# Side-chain swaps in an antibody Fv against a BLUF domain protein

The target, a BLUF domain-containing protein from Sphingomonadales: MHRIIYISTAADGLTDAGVADIVATAERDNPANQLTGFLLYNQRNFLQMLEGPRDRIGSLMRRIISDERHHGIVMMVDEEIAARSCADWQMRWIRLSLDMGRRSEELQTSLPVLSPGATQIVRNFALLS

The starting Fv: VH: QVQLVQSGAEVKKPGSSVKVSCKASGGTLRNYLISWVRQAPGQGLEWMGGIILIFGYTNYAQKFQGRVTITADESTSTAYMELSSLRSEDTAVYYCARSLEMFSYNGLAVWGKGTTVTVSS VL: QSVLTQPPSVSAAPGQKVTISCSGSSSFKYFDFVSWYQQLPGTAPKLLIYDNNKRASGIPDRFSGSKSGTSATLGITGLQTGDEADYYCGTPDFSHGSTIVFGGGTKLTVL

Folding the sequences together gives this model.
């Protein structure tokens, strides 16, 4: 069982409807690939966490890297895990408040339990302005 | 209009360490990839490592793992690269560079002028 | 040895077109987001192309980039004597976290 976290920059002109389409596609396709995870979007950057078999994550990452809806990908977390952190989430879009002061509290209640390093990366992403 | 200003040239003896600084003016380091790239005389570019300060994320080329340490200080907008156990082969110009886009590894747009480090006995 | 292979040198006359190739080794899994740099003698590198084919700000349109599979190409048309420089490709490498790798460089001579 494997976990990755990457950050990317959304393409110019991507709309909230476009992001919703990304999430819907992942929700539909992830069960067949034994993948679970979540997505954050702050109107400029994506953060996505994926958990599942290493080979299935690798195949999906090749498609993600070539997806024109974003660019500037950086792989931040790549770790082996004993169990999934969000097994019921085919792909959860965790919405970030426009109020920066509320994001940390909202993530504390919304974020699954991750490794300390992974949790810090996700929290610091939420503080991007 | 960001500029990267590097510390001055250094002459070092084998076995010592060097710490080169890279200060940003007219912009920020916090949200960008800050890379260190060296170039030995007559040789090509060699990426040593980088830092994304907001994430506390550092990574190094395998060749330099264990000898290089990259840090940054947000309050002074300054990144640092320290290379230890110096050898004559470490004689090179050391550049700092900032990514074009936030977090991005797909282009280094702003470069310092370089810091010449000479290792001789 | 670099995982990105470039020819060591290329040459062409003023006004002509030249191309410089950059090839990823067969073990390079995510060959994408190629950048190109120009280094004039005694100066720091300068970004020409990023994201495979996007020109950096202030770069004239006679510089172009493309990528196909594990191969990328920098094209320069209307060669000028001032284009005589070393040229490097670079790309992210995600094999062990995120790193950047550079090609070995290509010396362009304008004859």
């Amino acid at each position: 069982m494997h976990r990755i976290i990457y950050i990317s920059t959304a393409a110019d002109g991507l709309t909230d409807a476009g992001v919703a389409d990304i999430v819907a596609t992942a929700e539909r396709d992830n069960p067949a690939n034994q993948l679970t995870g979540f997505l954050l979007y702050n109107q400029r950057n994506f953060l996505q966490m994926l958990e599942g078999p290493r080979d299935r994550i690798g195949s999906l990452m090749r498609r993600i890297i070539s997806d024109e809806r974003h660019h500037g990908i950086v792989m931040m977390v790549d770790e082996e895990i004993a169990a999934r952190s969000c097994a019921d989430w085919q792909m959860r879009w965790i919405r970030l408040s426009l109020d920066m002061g509320r994001r940390s509290e909202e993530l504390q209640t919304s974020l699954p339990v991750l490794s300390p390093g992974a949790t810090q990366i996700v929290r610091n992403f939420a503080l991007l302005s | 209009q960001v500029q990267l200003v590097q510390s001055g040239a250094e002459v070092k003896k084998p076995g010592s360490s060097v710490k080169v600084s890279c200060k940003a003016s007219g912009g920020t380091l916090r949200n960008y990839l800050i890379s260190w790239v060296r170039q030995a005389p007559g040789q090509g570019l060699e990426w040593m490592g980088g830092i994304i300060l907001i994430f506390g994320y550092t990574n190094y080329a395998q060749k330099f793992q264990g000898r290089v340490t990259i840090t940054a200080d947000e309050s002074t907008s300054t990144a640092y690269m320290e290379l230890s156990s110096l050898r004559s082969e470490d004689t090179a110009v050391y550049y700092c560079a900032r990514s074009l886009e936030m977090f991005s590894y797909n282009g280094l747009a702003v470069w310092g002028k370089g810091t010449t480090v000479t290792v001789s006995s | 040895q670099s995982v990105l292979t470039q020819p060591p040198s290329v040459s062409a006359a003023p006004g002509q077109k030249v191309t410089i190739s950059c090839s990823g080794s067969s073990s390079f899994k995510y060959f994408d987001f190629v950048s190109w740099y120009q280094q004039l003698p005694g100066t720091a590198p300068k970004l020409l192309i990023y994201d495979n084919n996007k020109r950096a700000s202030g770069i004239p349109d006679r510089f172009s980039g493309s990528k196909s599979g594990t191969s990328a190409t920098l094209g320069i048309t209307g060669l000028q004597t001032g284009d005589e420089a070393d040229y490097y490709c670079g790309t992210p490498d995600f094999s062990h976290g995120s790193t950047i790798v550079f090609g070995g460089g290509t010396k362009l001579t304008v004859l």

The target site combined strand residues Ile7, Asn45 and Val74 to Asp78, a helix carrying Met61, Arg62 and Ile65, another carrying Asn124 and Phe125, and loop residues Arg44, His71 to Ile73 and Leu128. All structures and binding outcomes here were computed, not measured. Numbering is sequential along each chain, and each variant was made from and compared with the running best.

## Heavy Asn106→Tyr

Asn106, in CDR-H3, only grazed target His71 and Gly72. With tyrosine, predicted binding was essentially unchanged, and the swap was dropped. The ring lay against Gly72 and hydrogen-bonded to the Ile73 backbone, for no apparent net benefit.

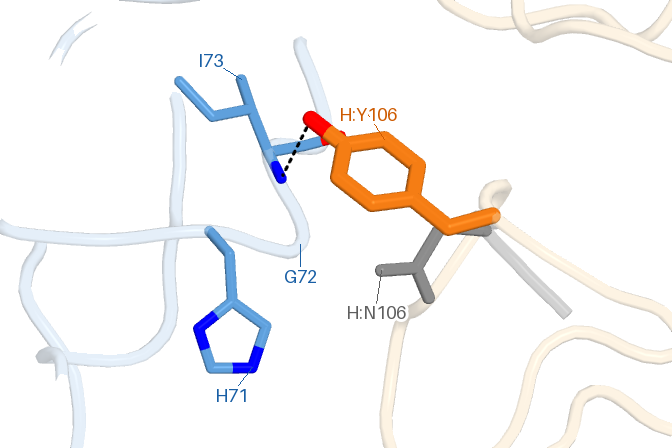
Heavy Asn106→Tyr near target His71, Gly72 and Ile73, with the old side chain gray, the new one orange and the target blue. Only one of the repeated predictions is pictured each time, with dashes for its possible hydrogen bonds; a bond that most other predictions lack is treated as absent in the text.

## Light Gly97→Trp

Gly97, in CDR-L3, brushed target Met75. This variant was predicted to bind far more weakly and was discarded. It could not be placed reliably on the target; possibly the large, rigid indole did not fit.

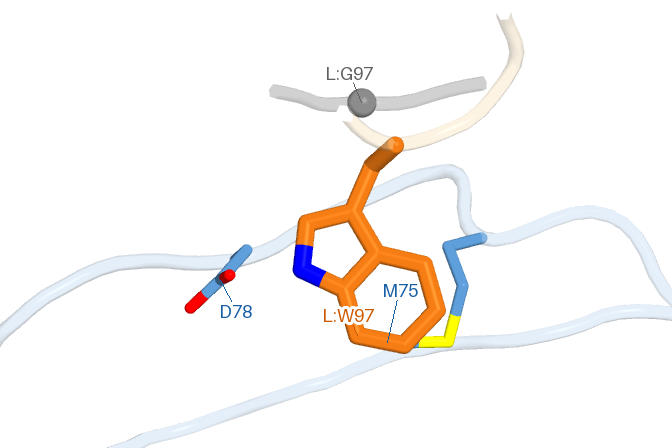
Light Gly97→Trp, overlaid on the earlier pose, near target Met75 and Asp78.

## Heavy Met102→Phe

Met102, in CDR-H3, rested against target Arg44. The modelled interface improved, making this variant the running best. Phenylalanine made only slight contact with Arg44, so the contacts do not explain the gain.

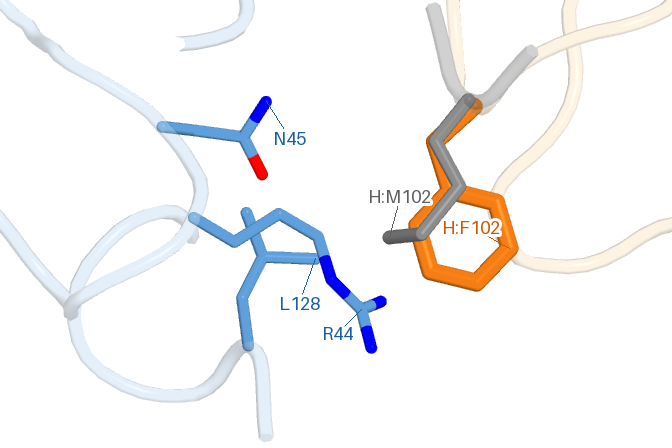
Heavy Met102→Phe near target Arg44, Asn45 and Leu128.

## Light Phe94→Arg

Phe94, in CDR-L3, covered target Ile65, Ile73 and Met75. The modelled interface deteriorated sharply, and phenylalanine stayed. Arginine reached only Ile65, while light Tyr30 lost target Met61 and Arg62, and light Asp32 lost Ile65. A charged group probably suited this hydrophobic patch poorly and unsettled the neighboring loop.

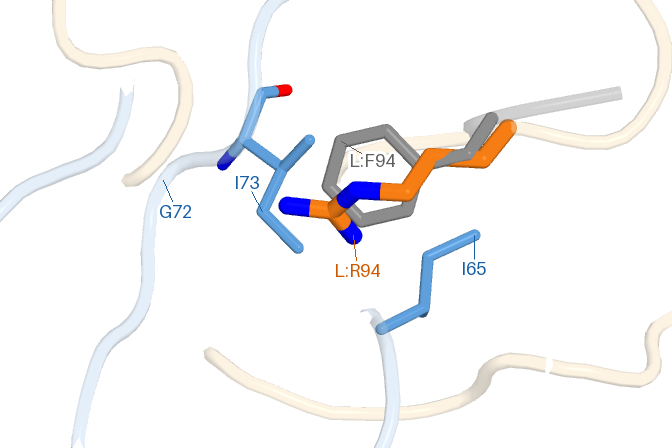
Light Phe94→Arg, with the old binder overlaid on the new pose, near target Ile65, Gly72 and Ile73.

## Light Asp32→Gly

Asp32, in CDR-L1, leaned on target Ile65. Removing its side chain left predicted binding about level, and the swap was not kept. Glycine made no consistent contact, and light Tyr30 and Phe33 lost some packing. Light Phe31 picked up Ile65, which may have compensated.

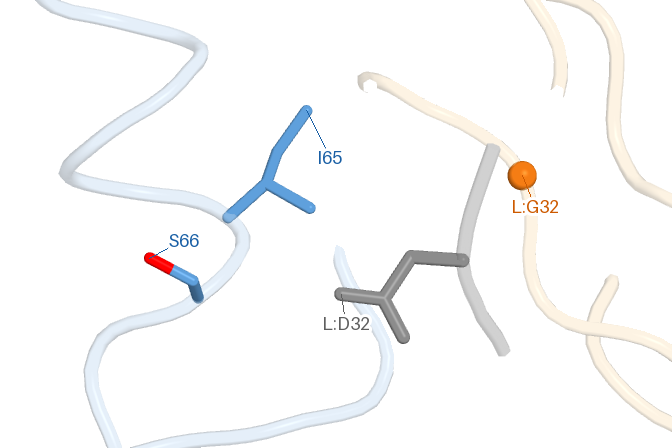
Light Asp32→Gly near target Ile65 and Ser66.

## Heavy Asn31→Phe

Asn31, in CDR-H1, just skimmed target Leu128. The variant was predicted to bind more weakly, so asparagine remained. Phenylalanine did settle against Leu128, a seemingly sensible hydrophobic pairing, and the contacts leave the loss unexplained.

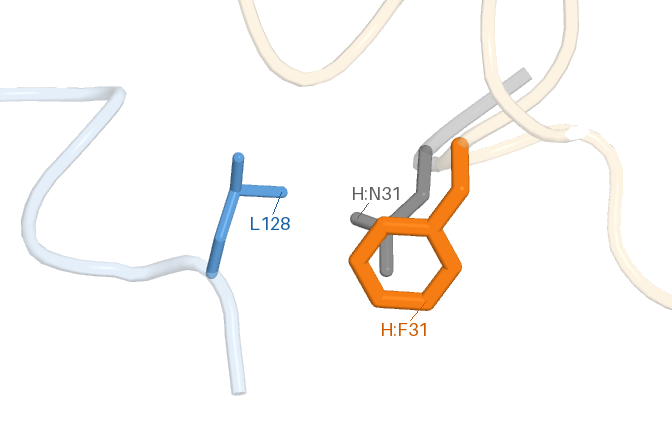
Heavy Asn31→Phe beside target Leu128.

## Light Tyr30→Trp

Tyr30, in CDR-L1, lay across the target helix at Met61, Arg62 and Ile65. The modelled interface held roughly steady, and tyrosine was retained. Tryptophan touched the same residues, suggesting that either ring could cover this surface, though light Asp32, light Phe33 and heavy Phe103 lost some packing.

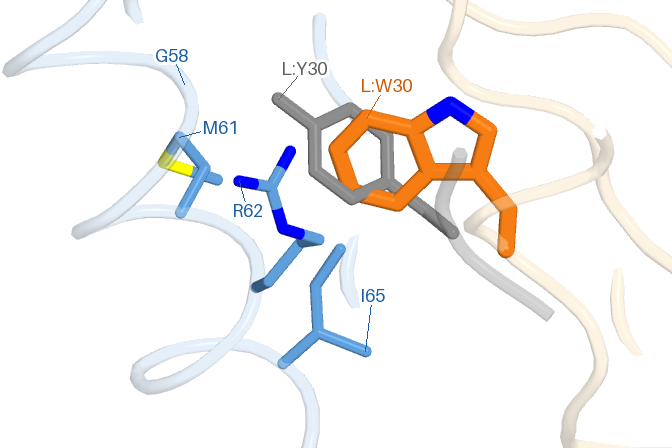
Light Tyr30→Trp near target Gly58, Met61, Arg62 and Ile65.

## Light Tyr30→Leu

The same tyrosine, spanning target Met61, Arg62 and Ile65, was next swapped for an aliphatic residue. Predicted binding weakened, and the variant was set aside. Leucine kept only Ile65, the pose moved, and light Asp32 and Phe33 lost contacts. Together with the tryptophan result, this suggested that spanning the helix took the reach of an aromatic side chain.

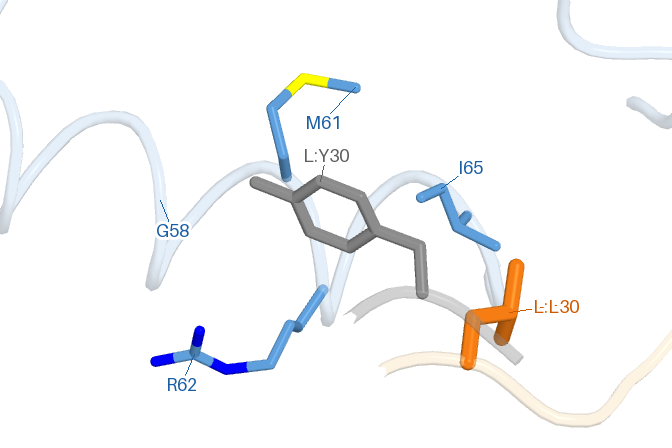
Light Tyr30→Leu near target Gly58, Met61, Arg62 and Ile65.

## Heavy Phe55→Tyr

Phe55, in CDR-H2, nestled among target Ile7, Met76, Asn124 and Phe125. With a hydroxyl added, the variant was predicted to bind much more weakly and was rejected. Tyrosine kept those neighbors and also touched Leu128, so lost contacts were not the explanation. Burying a polar group without a partner in this mostly nonpolar pocket may have been costly.

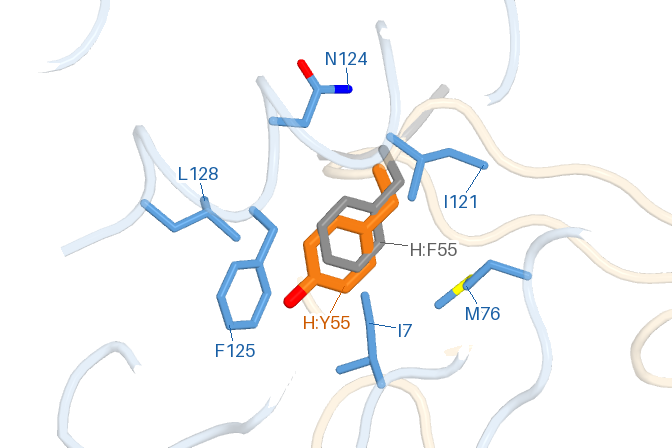
Heavy Phe55→Tyr among target Ile7, Met76, Ile121, Asn124, Phe125 and Leu128.

## Light Gly97→Leu

Gly97 had only a glancing contact with target Met75. The leucine variant was predicted to bind more tightly and became the running best. Leucine packed against target Met76 and Val77, light His96 gained packing and a hydrogen bond with target Asp78, and heavy Tyr57 reached target Ile121, although light Phe94 lost Met75. A medium-sized hydrophobic side chain apparently fitted along the strand where tryptophan had been too bulky.

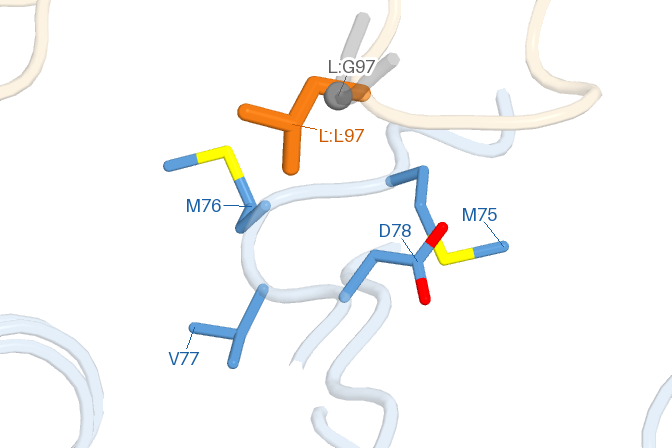
Light Gly97→Leu near target Met75, Met76, Val77 and Asp78.

## Light Ser98→Arg

Ser98, in CDR-L3, touched target Val74 and hydrogen-bonded to the Met75 backbone through both its own backbone and its side chain. The modelled interface deteriorated badly, so serine stayed. Arginine still bonded to the Met75 backbone and packed against Met75 and Met76, but the backbone-to-backbone bond disappeared, as did the bond from light His96 to target Asp78. Serine's small size probably let the loop lie close to the strand.

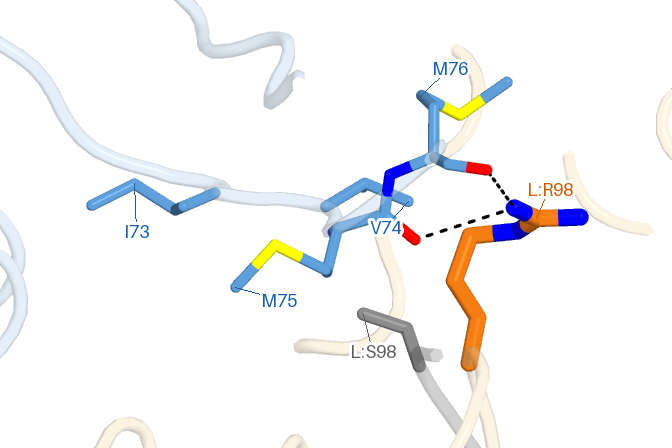
Light Ser98→Arg near target Ile73, Val74, Met75 and Met76.

## Heavy Gly56→Thr

Gly56, in CDR-H2, made marginal contact with target Asn124. Threonine made little difference to predicted binding and was not carried forward. Its contact was just as faint, suggesting that this position contributed little directly.

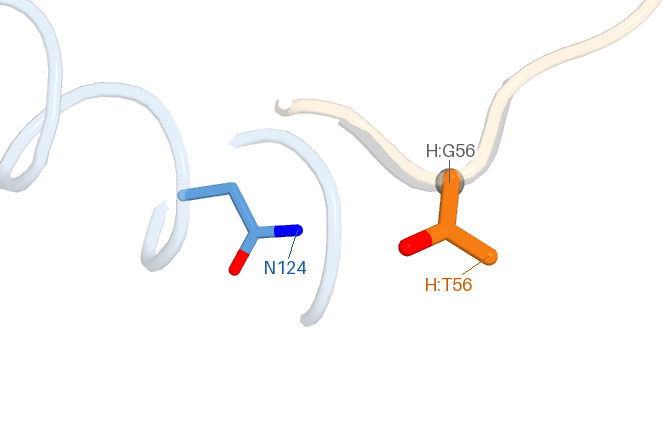
Heavy Gly56→Thr beside target Asn124.

## Heavy Phe103→Tyr

Phe103, in CDR-H3, sat against target Ile7, Asn45 and Val74. Predicted binding became far weaker, and the running best stood. Tyrosine held only Asn45, and heavy Ile52, heavy Tyr57 and light Asp32 lost contacts too. The longer, more polar side chain may have been unable to seat against the nonpolar strand residues.

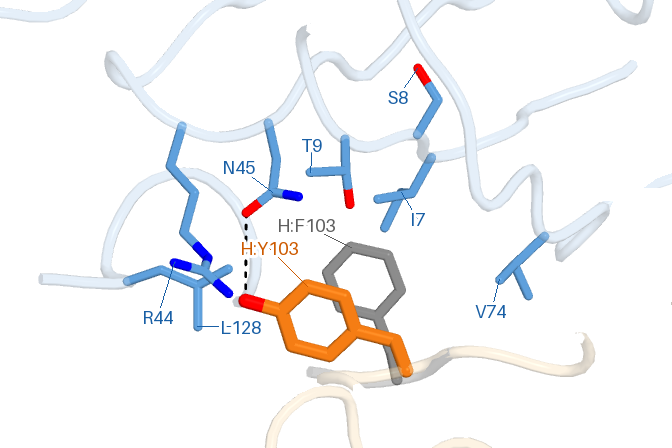
Heavy Phe103→Tyr near target Ile7, Ser8, Thr9, Arg44, Asn45, Val74 and Leu128.

## Heavy Phe55→Asp

In the running best, Phe55 contacted target Ile7, Met76, Asn124, Phe125 and Leu128. The variant was predicted to bind far more weakly and was discarded. No dependable pose emerged. Aspartate removed the ring and introduced a charge, so this result, like tyrosine's, pointed to a pocket that disfavored polar groups.

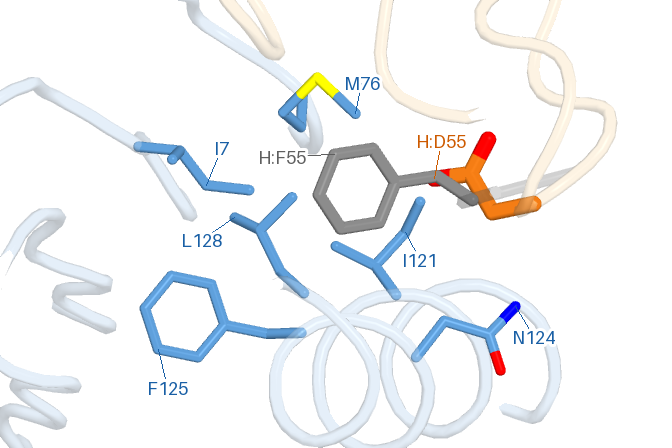
Heavy Phe55→Asp, overlaid on the earlier pose, among target Ile7, Met76, Ile121, Asn124, Phe125 and Leu128.

## Heavy Phe103→Val

Phe103 still lay against target Ile7, Asn45 and Val74. With valine the modelled interface improved, giving a new running best. Valine contacted target Ile7 and Leu128. Elsewhere, heavy Phe55 gained a backbone hydrogen bond to target Gln120, heavy Glu101 packed against target His71, and light Phe33 reached target Gly72. Given the tyrosine result, space here was probably tight, and a compact nonpolar residue may have let the surrounding loops settle closer.

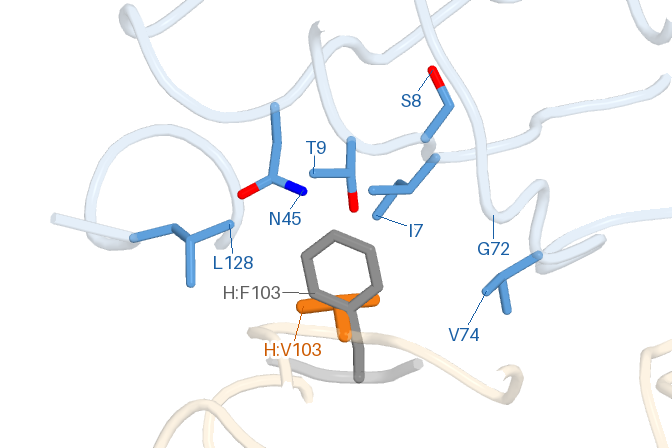
Heavy Phe103→Val near target Ile7, Ser8, Thr9, Asn45, Gly72, Val74 and Leu128.

## The overall best design

The best design carried heavy Met102→Phe, heavy Phe103→Val and light Gly97→Leu: VH: QVQLVQSGAEVKKPGSSVKVSCKASGGTLRNYLISWVRQAPGQGLEWMGGIILIFGYTNYAQKFQGRVTITADESTSTAYMELSSLRSEDTAVYYCARSLEFVSYNGLAVWGKGTTVTVSS VL: QSVLTQPPSVSAAPGQKVTISCSGSSSFKYFDFVSWYQQLPGTAPKLLIYDNNKRASGIPDRFSGSKSGTSATLGITGLQTGDEADYYCGTPDFSHLSTIVFGGGTKLTVL

It was predicted to bind far more tightly than the starting Fv, with a confidently modelled interface in which heavy Phe102 contacted target Arg44 and Leu128.

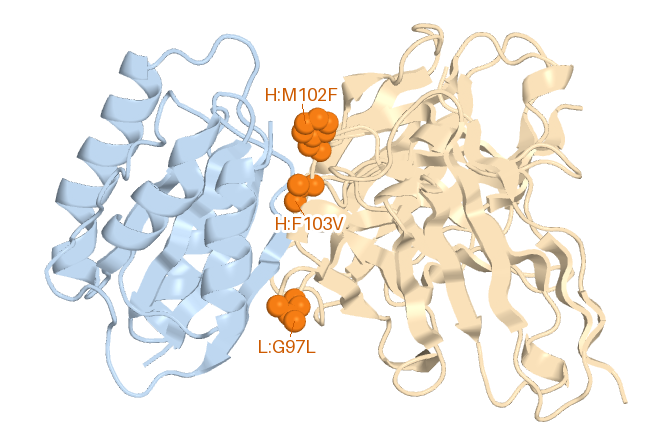
The final complex, with the target pale blue, the binder pale orange and side chains that differ from the start as orange spheres.

## What this target wants from a binder

The predictions favored well-fitted nonpolar side chains. On the heavy chain, that meant phenylalanine at 55 in the pocket around target Ile7, Met76 and Phe125, phenylalanine at 102 beside target Arg44, and compact valine at 103. On the light chain, it meant tyrosine or tryptophan at 30 across the target helix, phenylalanine at 94 over target Ile65 and Ile73, and leucine at 97 along target Met76 and Val77. They also favored small, polar light Ser98, bonded to the target's Met75 backbone.

The predictions argued against polar or charged groups at heavy 55 and 103 and light 94, against oversized residues at light 97 and 98, and against leucine at light 30. Extra contact alone was a poor guide: aromatic rings at heavy 31 and 106 touched more of the target without improving predicted binding.